Redesigning a minibinder against the methyltransferase CbiE

The starting design is a 67-residue helical minibinder set against the CbiE subunit of precorrin-6y C5,15-methyltransferase (decarboxylating) from Archaeoglobaceae. Everything said here about structure and binding comes from computational prediction, with nothing measured.

Target: MLYVVGVGAAKGYLTDRAKEIISKAEVVYGSERAIEYAKEFIRGEIRVLKKFGKDVYEEIEREAKDKKVVVLSTGDPMVSGLGKKINGIVEPGISSVQLALAKLRVDLCEVVVVDSHGKDSYDEIEKALEFRGKVLVLADKNFDLSKVKGRVIVLENLGLEDERVGEDIKSDLAIVYVER

Starting binder: GEKELEKLFGEVLQDYSSVDFSNDEHILIYEIKDDLIKLVKEGKITVEEFVRLSYELISEIFGVKPN

Structure prediction before any mutation:
Amino acid sequence: MLYVVGVGAAKGYLTDRAKEIISKAEVVYGSERAIEYAKEFIRGEIRVLKKFGKDVYEEIEREAKDKKVVVLSTGDPMVSGLGKKINGIVEPGISSVQLALAKLRVDLCEVVVVDSHGKDSYDEIEKALEFRGKVLVLADKNFDLSKVKGRVIVLENLGLEDERVGEDIKSDLAIVYVER
Amino acid sequence: GEKELEKLFGEVLQDYSSVDFSNDEHILIYEIKDDLIKLVKEGKITVEEFVRLSYELISEIFGVKPN
Repeated sequence: MLYVVGVGAAKGYLTDRAKEIISKAEVVYGSERAIEYAKEFIRGEIRVLKKFGKDVYEEIEREAKDKKVVVLSTGDPMVSGLGKKINGIVEPGISSVQLALAKLRVDLCEVVVVDSHGKDSYDEIEKALEFRGKVLVLADKNFDLSKVKGRVIVLENLGLEDERVGEDIKSDLAIVYVER
Repeated sequence: GEKELEKLFGEVLQDYSSVDFSNDEHILIYEIKDDLIKLVKEGKITVEEFVRLSYELISEIFGVKPN
């Protein structure tokens, strides 16, 4: 049996359902960060993912035919996460998108969420602004704020000690809110 | 400087733009970047080696090829 479990965007955001599923797993895969958020509830074997990709995910899926296996996903598995890559039952988590919306007091139904990690999404962002007037961009340090037109708020490290809200990008994992 | 290395790494990562990396995969990519930047600053690798290792590690760890 295979679950892909969201561990939340920061320590302390595990749901009770996630804790229960994790505690029953014989094998728990995850990044170092994802494991850190869940480790007090892991009772099975910890397997830190040092490689990723289809071959790794297929091996995990095969192992899960004979064992209770969990793959931990930072935040929520369906927000640019492992949930669409690994064929298992998805258990939701609290994403950085939800933390951003809470801080902005903006409803999820009012925005379009666009992934721009490691790629250019400026045309998509412009179309999204034309459609809804409000966009949340999943960005990194190489995102060019000068290419978007609107009021910008940058949210970084939400839920962490170095959480910040500003108008510039200082970290590799940033949420850029744009409204028009 | 560190800003130049960040820009060079961004250019490397753009060469993998056809790959749909998840958030967990991006976290590891940025950790690799930070580790390599540290090695450059300590004089243990050159800027040329930084670029070469960036391609090698991303390709090997994620089982992918650049564009």

The binder's second helix and the loop before it make most of the contacts, lying against target loops that carry Phe52, Thr74, Leu82, Lys85 and His117. Its first helix reaches the target's Gly118 and Lys141, and its third meets Lys51 and Phe52. Each step makes substitutions in the best design so far and is compared with that design.

1. Q: Binder Asp20 forms a salt bridge with target Lys84, while binder Asp24 hydrogen-bonds to target Thr74 and rests against Ser73 and Leu82. What do D20L and D24A do together? A: Computed binding goes down sharply, and both are dropped. The binder can no longer be placed reliably. Losing these polar links may be the cause, but the pairing hides each substitution's share.

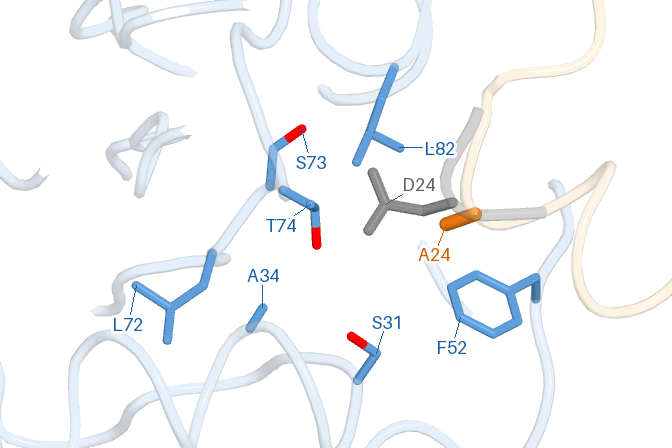
D24A near target Ser73, Thr74 and Leu82, with the old side chain gray, the new one orange and target residues blue. Here and below, any dashes link polar atoms that lie close in one sampled model; the discussion ignores those that don't recur across predictions.

2. Q: Binder Ile61, in the third helix, makes a backbone hydrogen bond with target Phe52. What follows from I61Y? A: Computed binding holds level, so isoleucine stays. Tyrosine keeps the bond and leans on target Lys51, with no evident benefit here.

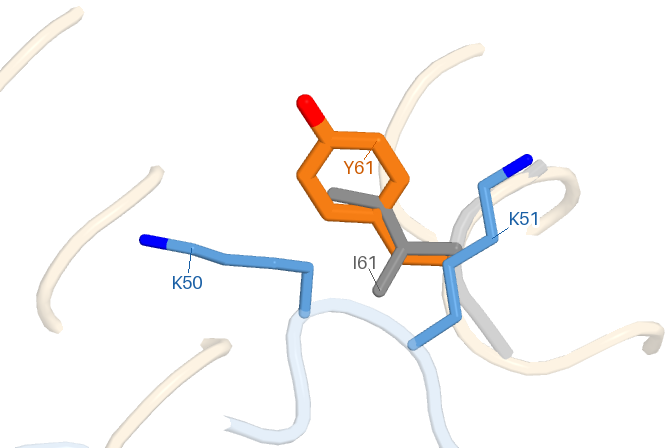
I61Y beside target Lys50 and Lys51.

3. Q: Binder Ser22, in the loop, nestles against target Gly81, Leu82 and Lys85, and binder Ile27, in the second helix, lies against target Arg33 and Thr74. How do S22A and I27E fare? A: Up goes computed binding, and both are carried forward. Ala22 keeps serine's contacts, while Glu27 forms a salt bridge with Arg33. Pairing that positive charge is a plausible reason, though neither substitution is tested alone.

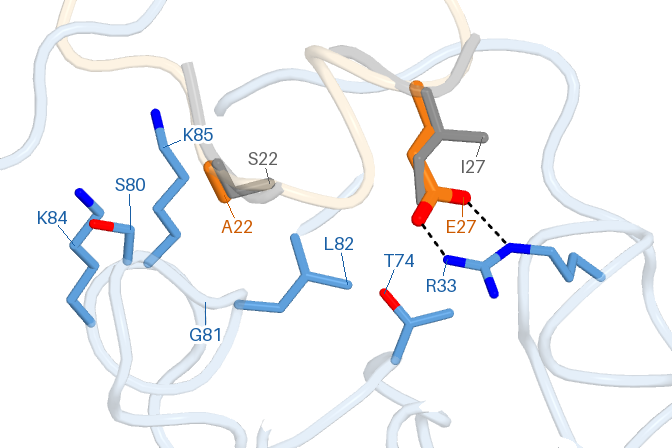
S22A and I27E among target Arg33, Thr74, Gly81, Leu82 and Lys85.

4. Q: Binder His26 sits against target His117. What happens with H26R? A: Computed binding is essentially unchanged, and histidine remains. Arginine keeps the contact and hydrogen-bonds to the His117 backbone, but binder Leu13 loses touch with target Gly118, perhaps offsetting the gain.

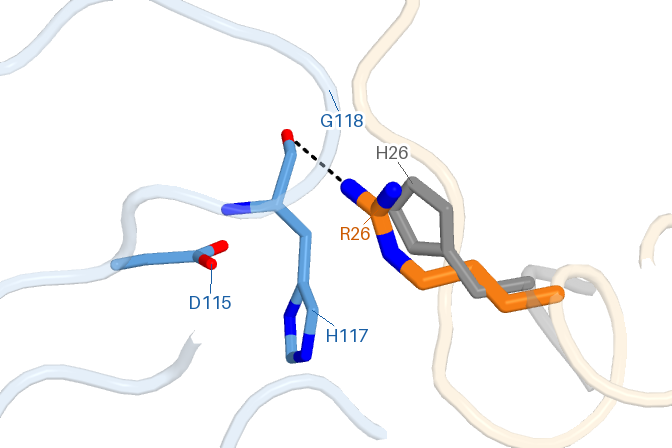
H26R near target Asp115, His117 and Gly118.

5. Q: Binder Glu25 lies against target Phe52, hydrogen-bonds to Tyr57 and forms a salt bridge with Lys85. What does E25T do? A: Computed binding goes down, so glutamate stays. Threonine retains only the Phe52 contact, probably being too short, as well as uncharged, to serve the other partners. Binder Asp20 picks up a salt bridge to Lys85, but binder Asp24 loses its hydrogen bonds to target Thr74.

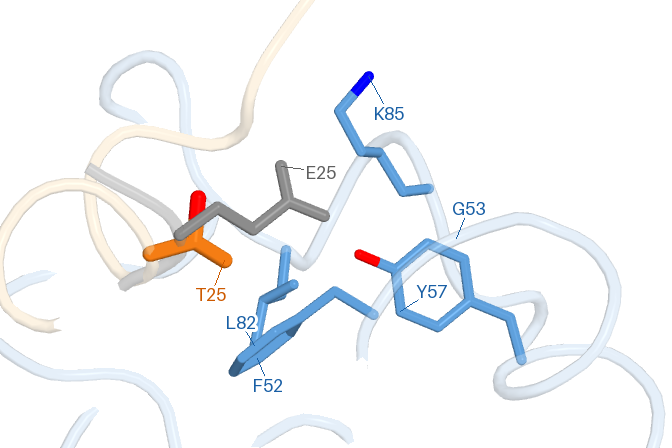
E25T with target Phe52, Tyr57 and Lys85.

6. Q: Binder Gln14, in the first helix, grazes target Gly118 and Asp120, and binder Asp20 pairs with target Lys84 and bonds through its backbone to Lys85. What comes of Q14E with D20Y? A: There is no real shift in computed binding, and neither is kept. Glu14 meets target Lys119 and hydrogen-bonds to the Asp120 backbone. Tyr20 gives up the salt bridge, spreads over target Ser80, Lys84 and Lys85, and bonds to the Gly81 backbone. Gains and losses may cancel.

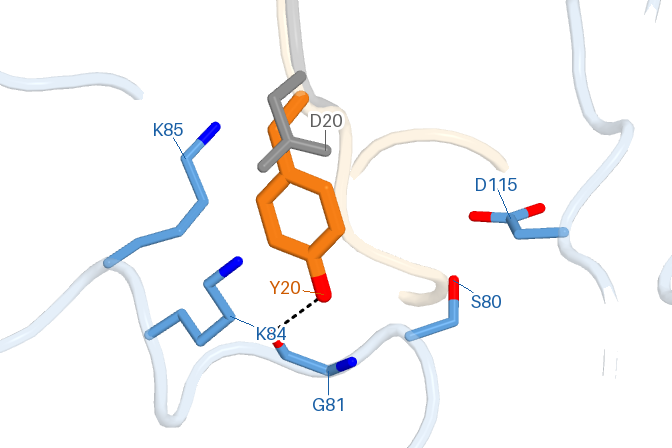
D20Y near target Ser80, Gly81, Lys84 and Lys85.

7. Q: Binder Glu60, in the third helix, now only brushes target Lys51. Does E60H change anything? A: Computed binding stays about where it is, and Glu60 is retained. Histidine rests against Lys51 and hydrogen-bonds to it, which may merely make up for the lost charge attraction.

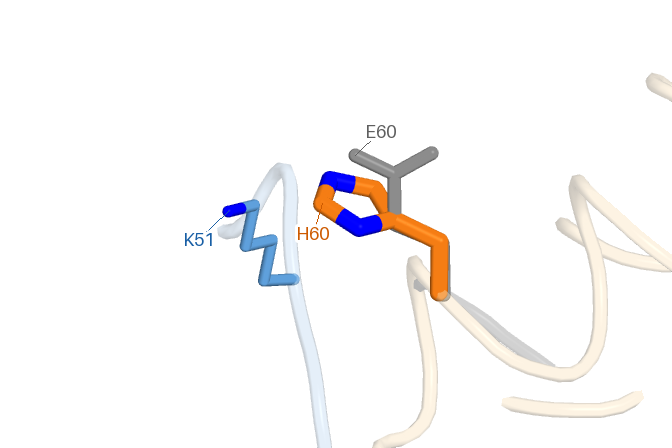
E60H beside target Lys51.

8. Q: Binder Phe21, in the loop, skims target Lys84 and Lys85, as binder Glu60 does target Lys51. What is the effect of F21I with E60R? A: The pair sends computed binding down and is discarded. Both new residues remain marginal to the interface, so the contacts explain little. Arginine near a lysine could be unfavorable, or the loop could miss its aromatic ring.

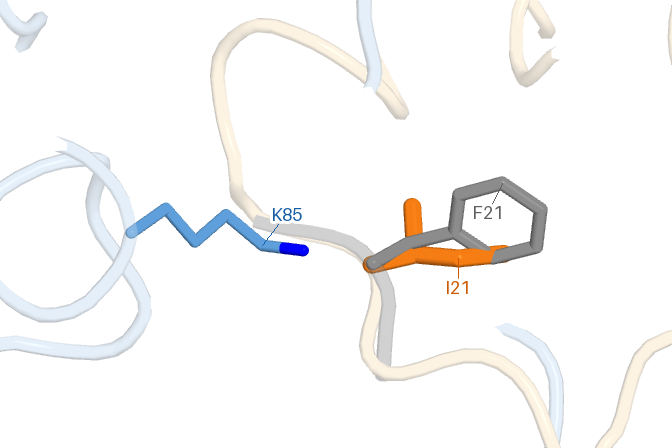
F21I near target Lys85.

9. Q: Binder Glu25 spans target Phe52, Tyr57 and Lys85. How does E25H compare? A: Computed binding goes down steeply, and glutamate is kept. The prediction finds no dependable placement for the binder. Histidine can hydrogen-bond, but it lacks the negative charge and flexible reach that this site seems to need.

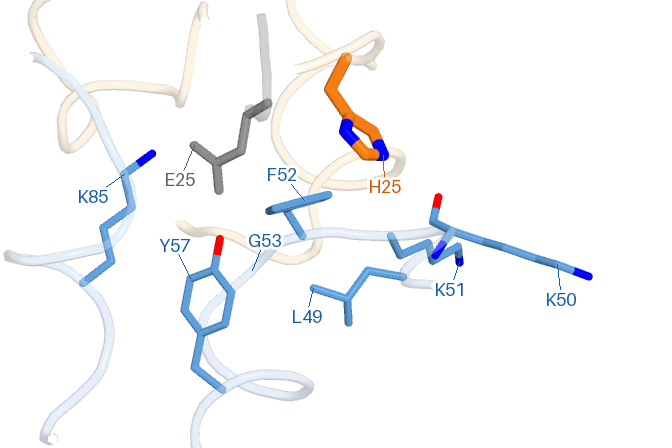
E25H among target Phe52, Tyr57 and Lys85.

10. Q: Binder Asp20 offers its side chain to target Lys84 and its backbone to Lys85. What about D20S? A: Computed binding hardly moves, and aspartate stays. Serine keeps only the backbone bond, so the salt bridge appears dispensable. That casts suspicion on D24A in step 1, although leucine at position 20 is never tried alone.

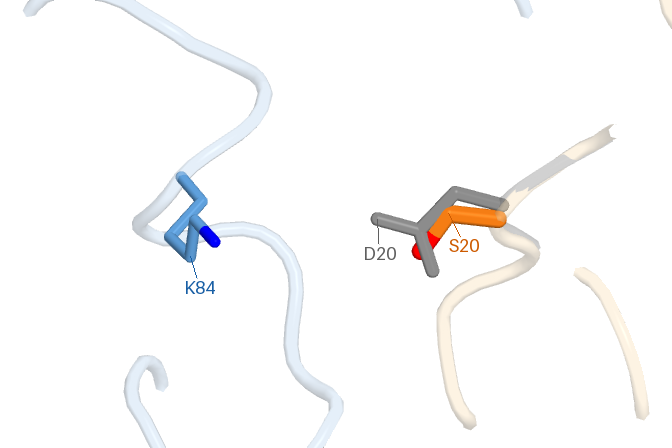
D20S beside target Lys84.

11. Q: Binder Glu25 engages target Phe52, Tyr57 and Lys85, while binder Asp34 sits near the like charge of target Asp172. Where do E25D and D34S lead? A: To a large drop in computed binding, so neither is adopted. Ser34 has no lasting target contact, and Asp25 scarcely reaches glutamate's partners. Aspartate has the same charge but is one carbon shorter, suggesting that length matters, though D34S may contribute.

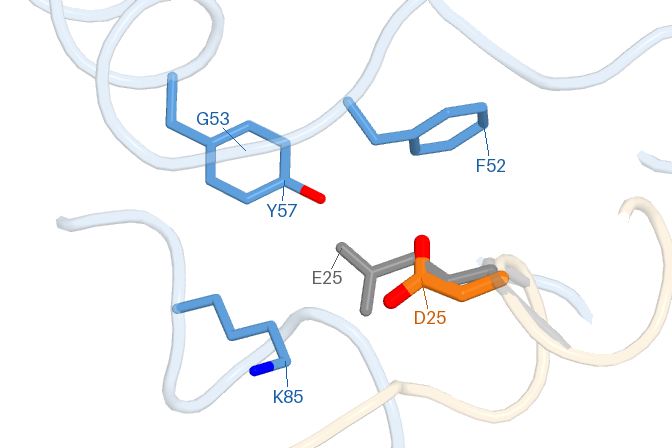
E25D with target Phe52, Tyr57 and Lys85.

12. Q: Binder Phe62, in the third helix, rests against target Phe52. What results from F62M? A: Computed binding goes up, and Met62 joins the best design so far. Methionine keeps the Phe52 contact, and binder Glu25 now also touches target Leu82. A flexible hydrophobic chain may fit around the target's ring more easily than another rigid ring does.

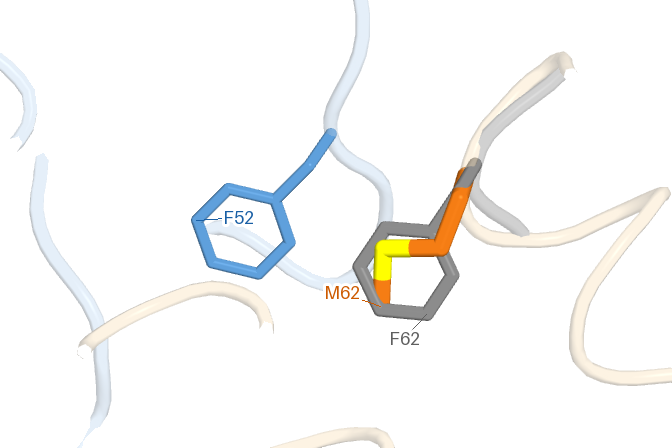
F62M against target Phe52.

13. Q: In the first helix, binder Glu6 forms a salt bridge with target Lys141 and a backbone bond to Asn142, and binder Leu13 covers target Gly118. What do E6D and L13M bring? A: Computed binding is much the same, and both are set aside. Asp6 preserves those links, while Met13 only skims Gly118 and binder Glu25 slips off target Leu82. These contacts seem to have some leeway.

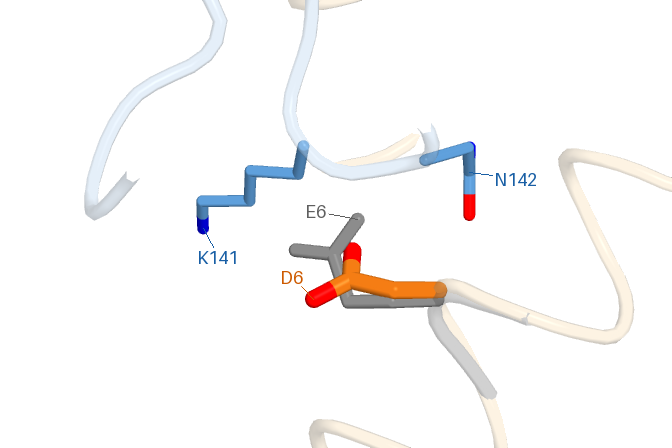
E6D near target Lys141 and Asn142.

14. Q: Binder Ile61 still bonds through its backbone to target Phe52, now with Met62 next door. What does I61Y do in this setting? A: This time computed binding goes up, and Tyr61 is carried forward. Its ring lies against target Lys51 and the backbone bond persists, just as in step 2. The intervening substitutions may matter, but these contacts do not explain the different outcome.

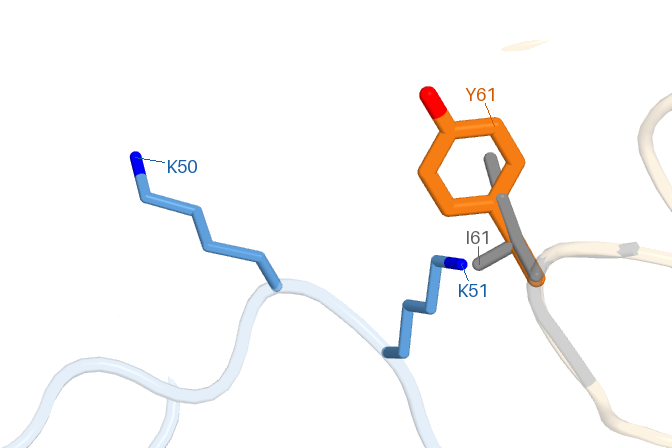
I61Y next to target Lys50 and Lys51.

15. Q: Binder Tyr61 touches target Lys51 and shares a backbone bond with Phe52. What happens on making Y61A? A: Computed binding shows no clear change, and tyrosine stays. Alanine loses the Lys51 contact but keeps the backbone bond, so the ring's contact alone is an unlikely explanation for step 14.

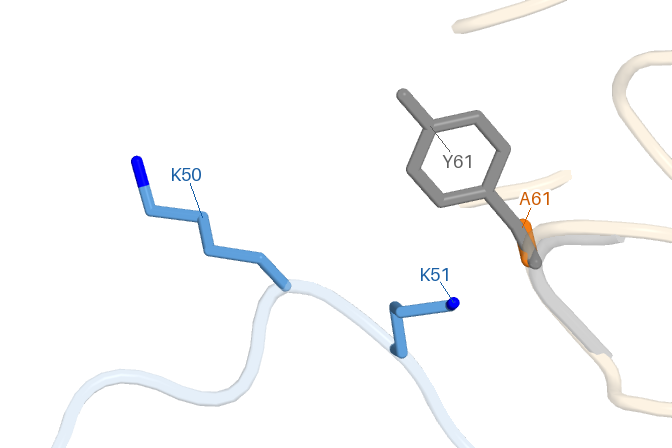
Y61A beside target Lys50 and Lys51.

16. Q: Binder Tyr30, in the second helix, hydrogen-bonds to target Asp140 and lies against both it and Asp172. How does Y30F fare? A: It leaves computed binding about even and is not taken up. Phenylalanine keeps the ring contacts without the hydrogen bond, suggesting that the hydroxyl adds little.

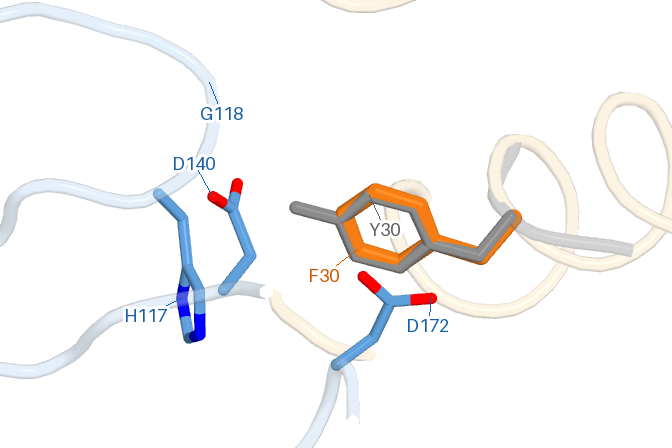
Y30F near target Asp140 and Asp172.

17. Q: Binder Phe21 makes only glancing contact with target Lys85. What does F21I do alone? A: Computed binding goes far down, and phenylalanine is retained. Isoleucine grazes Lys85 too, but binder Ala22 loses contact with target Leu82. Direct contacts hardly account for so large an effect. The ring may support the loop's shape from within the binder, which would also fit step 8.

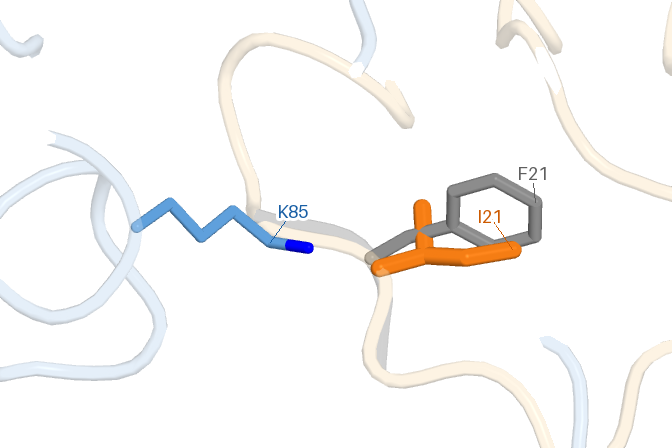
F21I beside target Lys85.

18. Q: Binder Glu6 pairs with target Lys141 and lies near the like-charged Asp172. What does E6D do by itself? A: Computed binding is steady, so Glu6 remains. Aspartate keeps the salt bridge, sits clear of Asp172 and bonds through its backbone to target Asn142. Either acid seems to serve here.

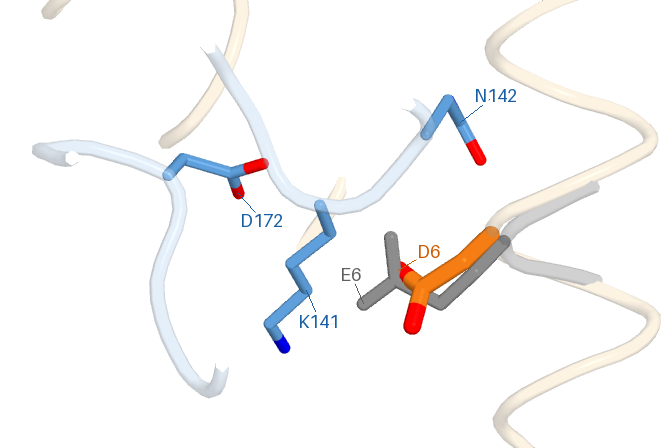
E6D with target Lys141, Asn142 and Asp172.

The best design overall comes from step 14 and carries S22A, I27E, I61Y and F62M. Its computed binding is far above that of the start, and its interface is predicted with confidence.

Final binder: GEKELEKLFGEVLQDYSSVDFANDEHELIYEIKDDLIKLVKEGKITVEEFVRLSYELISEYMGVKPN

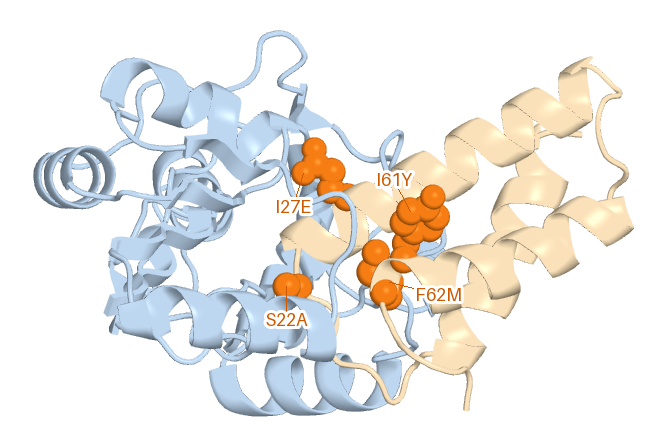
The whole final complex, with the target pale blue, the binder pale orange and side chains that differ from the start as orange spheres.

What does this target want from a binder? The predictions favor an interface built around the second helix and the loop before it. Binder position 25 wants glutamate, long and negative enough to reach target Tyr57 and Lys85 while lying against Phe52. Keep Asp24 against target Thr74, though the evidence comes from a paired substitution, and keep Phe21, which may shape the loop. Glu27 facing target Arg33 and a small Ala22 against Gly81 and Leu82 are favored as a pair. In the third helix, methionine at 62 suits target Phe52. Position 61 supplies a backbone bond to that same residue, with tyrosine favored only in the later design and alanine doing about as well.

Binder positions 6, 20, 26, 30 and 60 each tolerate an alternative, and added hydrogen bonds do not reliably raise computed binding. The predictions argue against shorter side chains or histidine at 25, isoleucine at 21, and making positions 20 and 24 nonpolar together.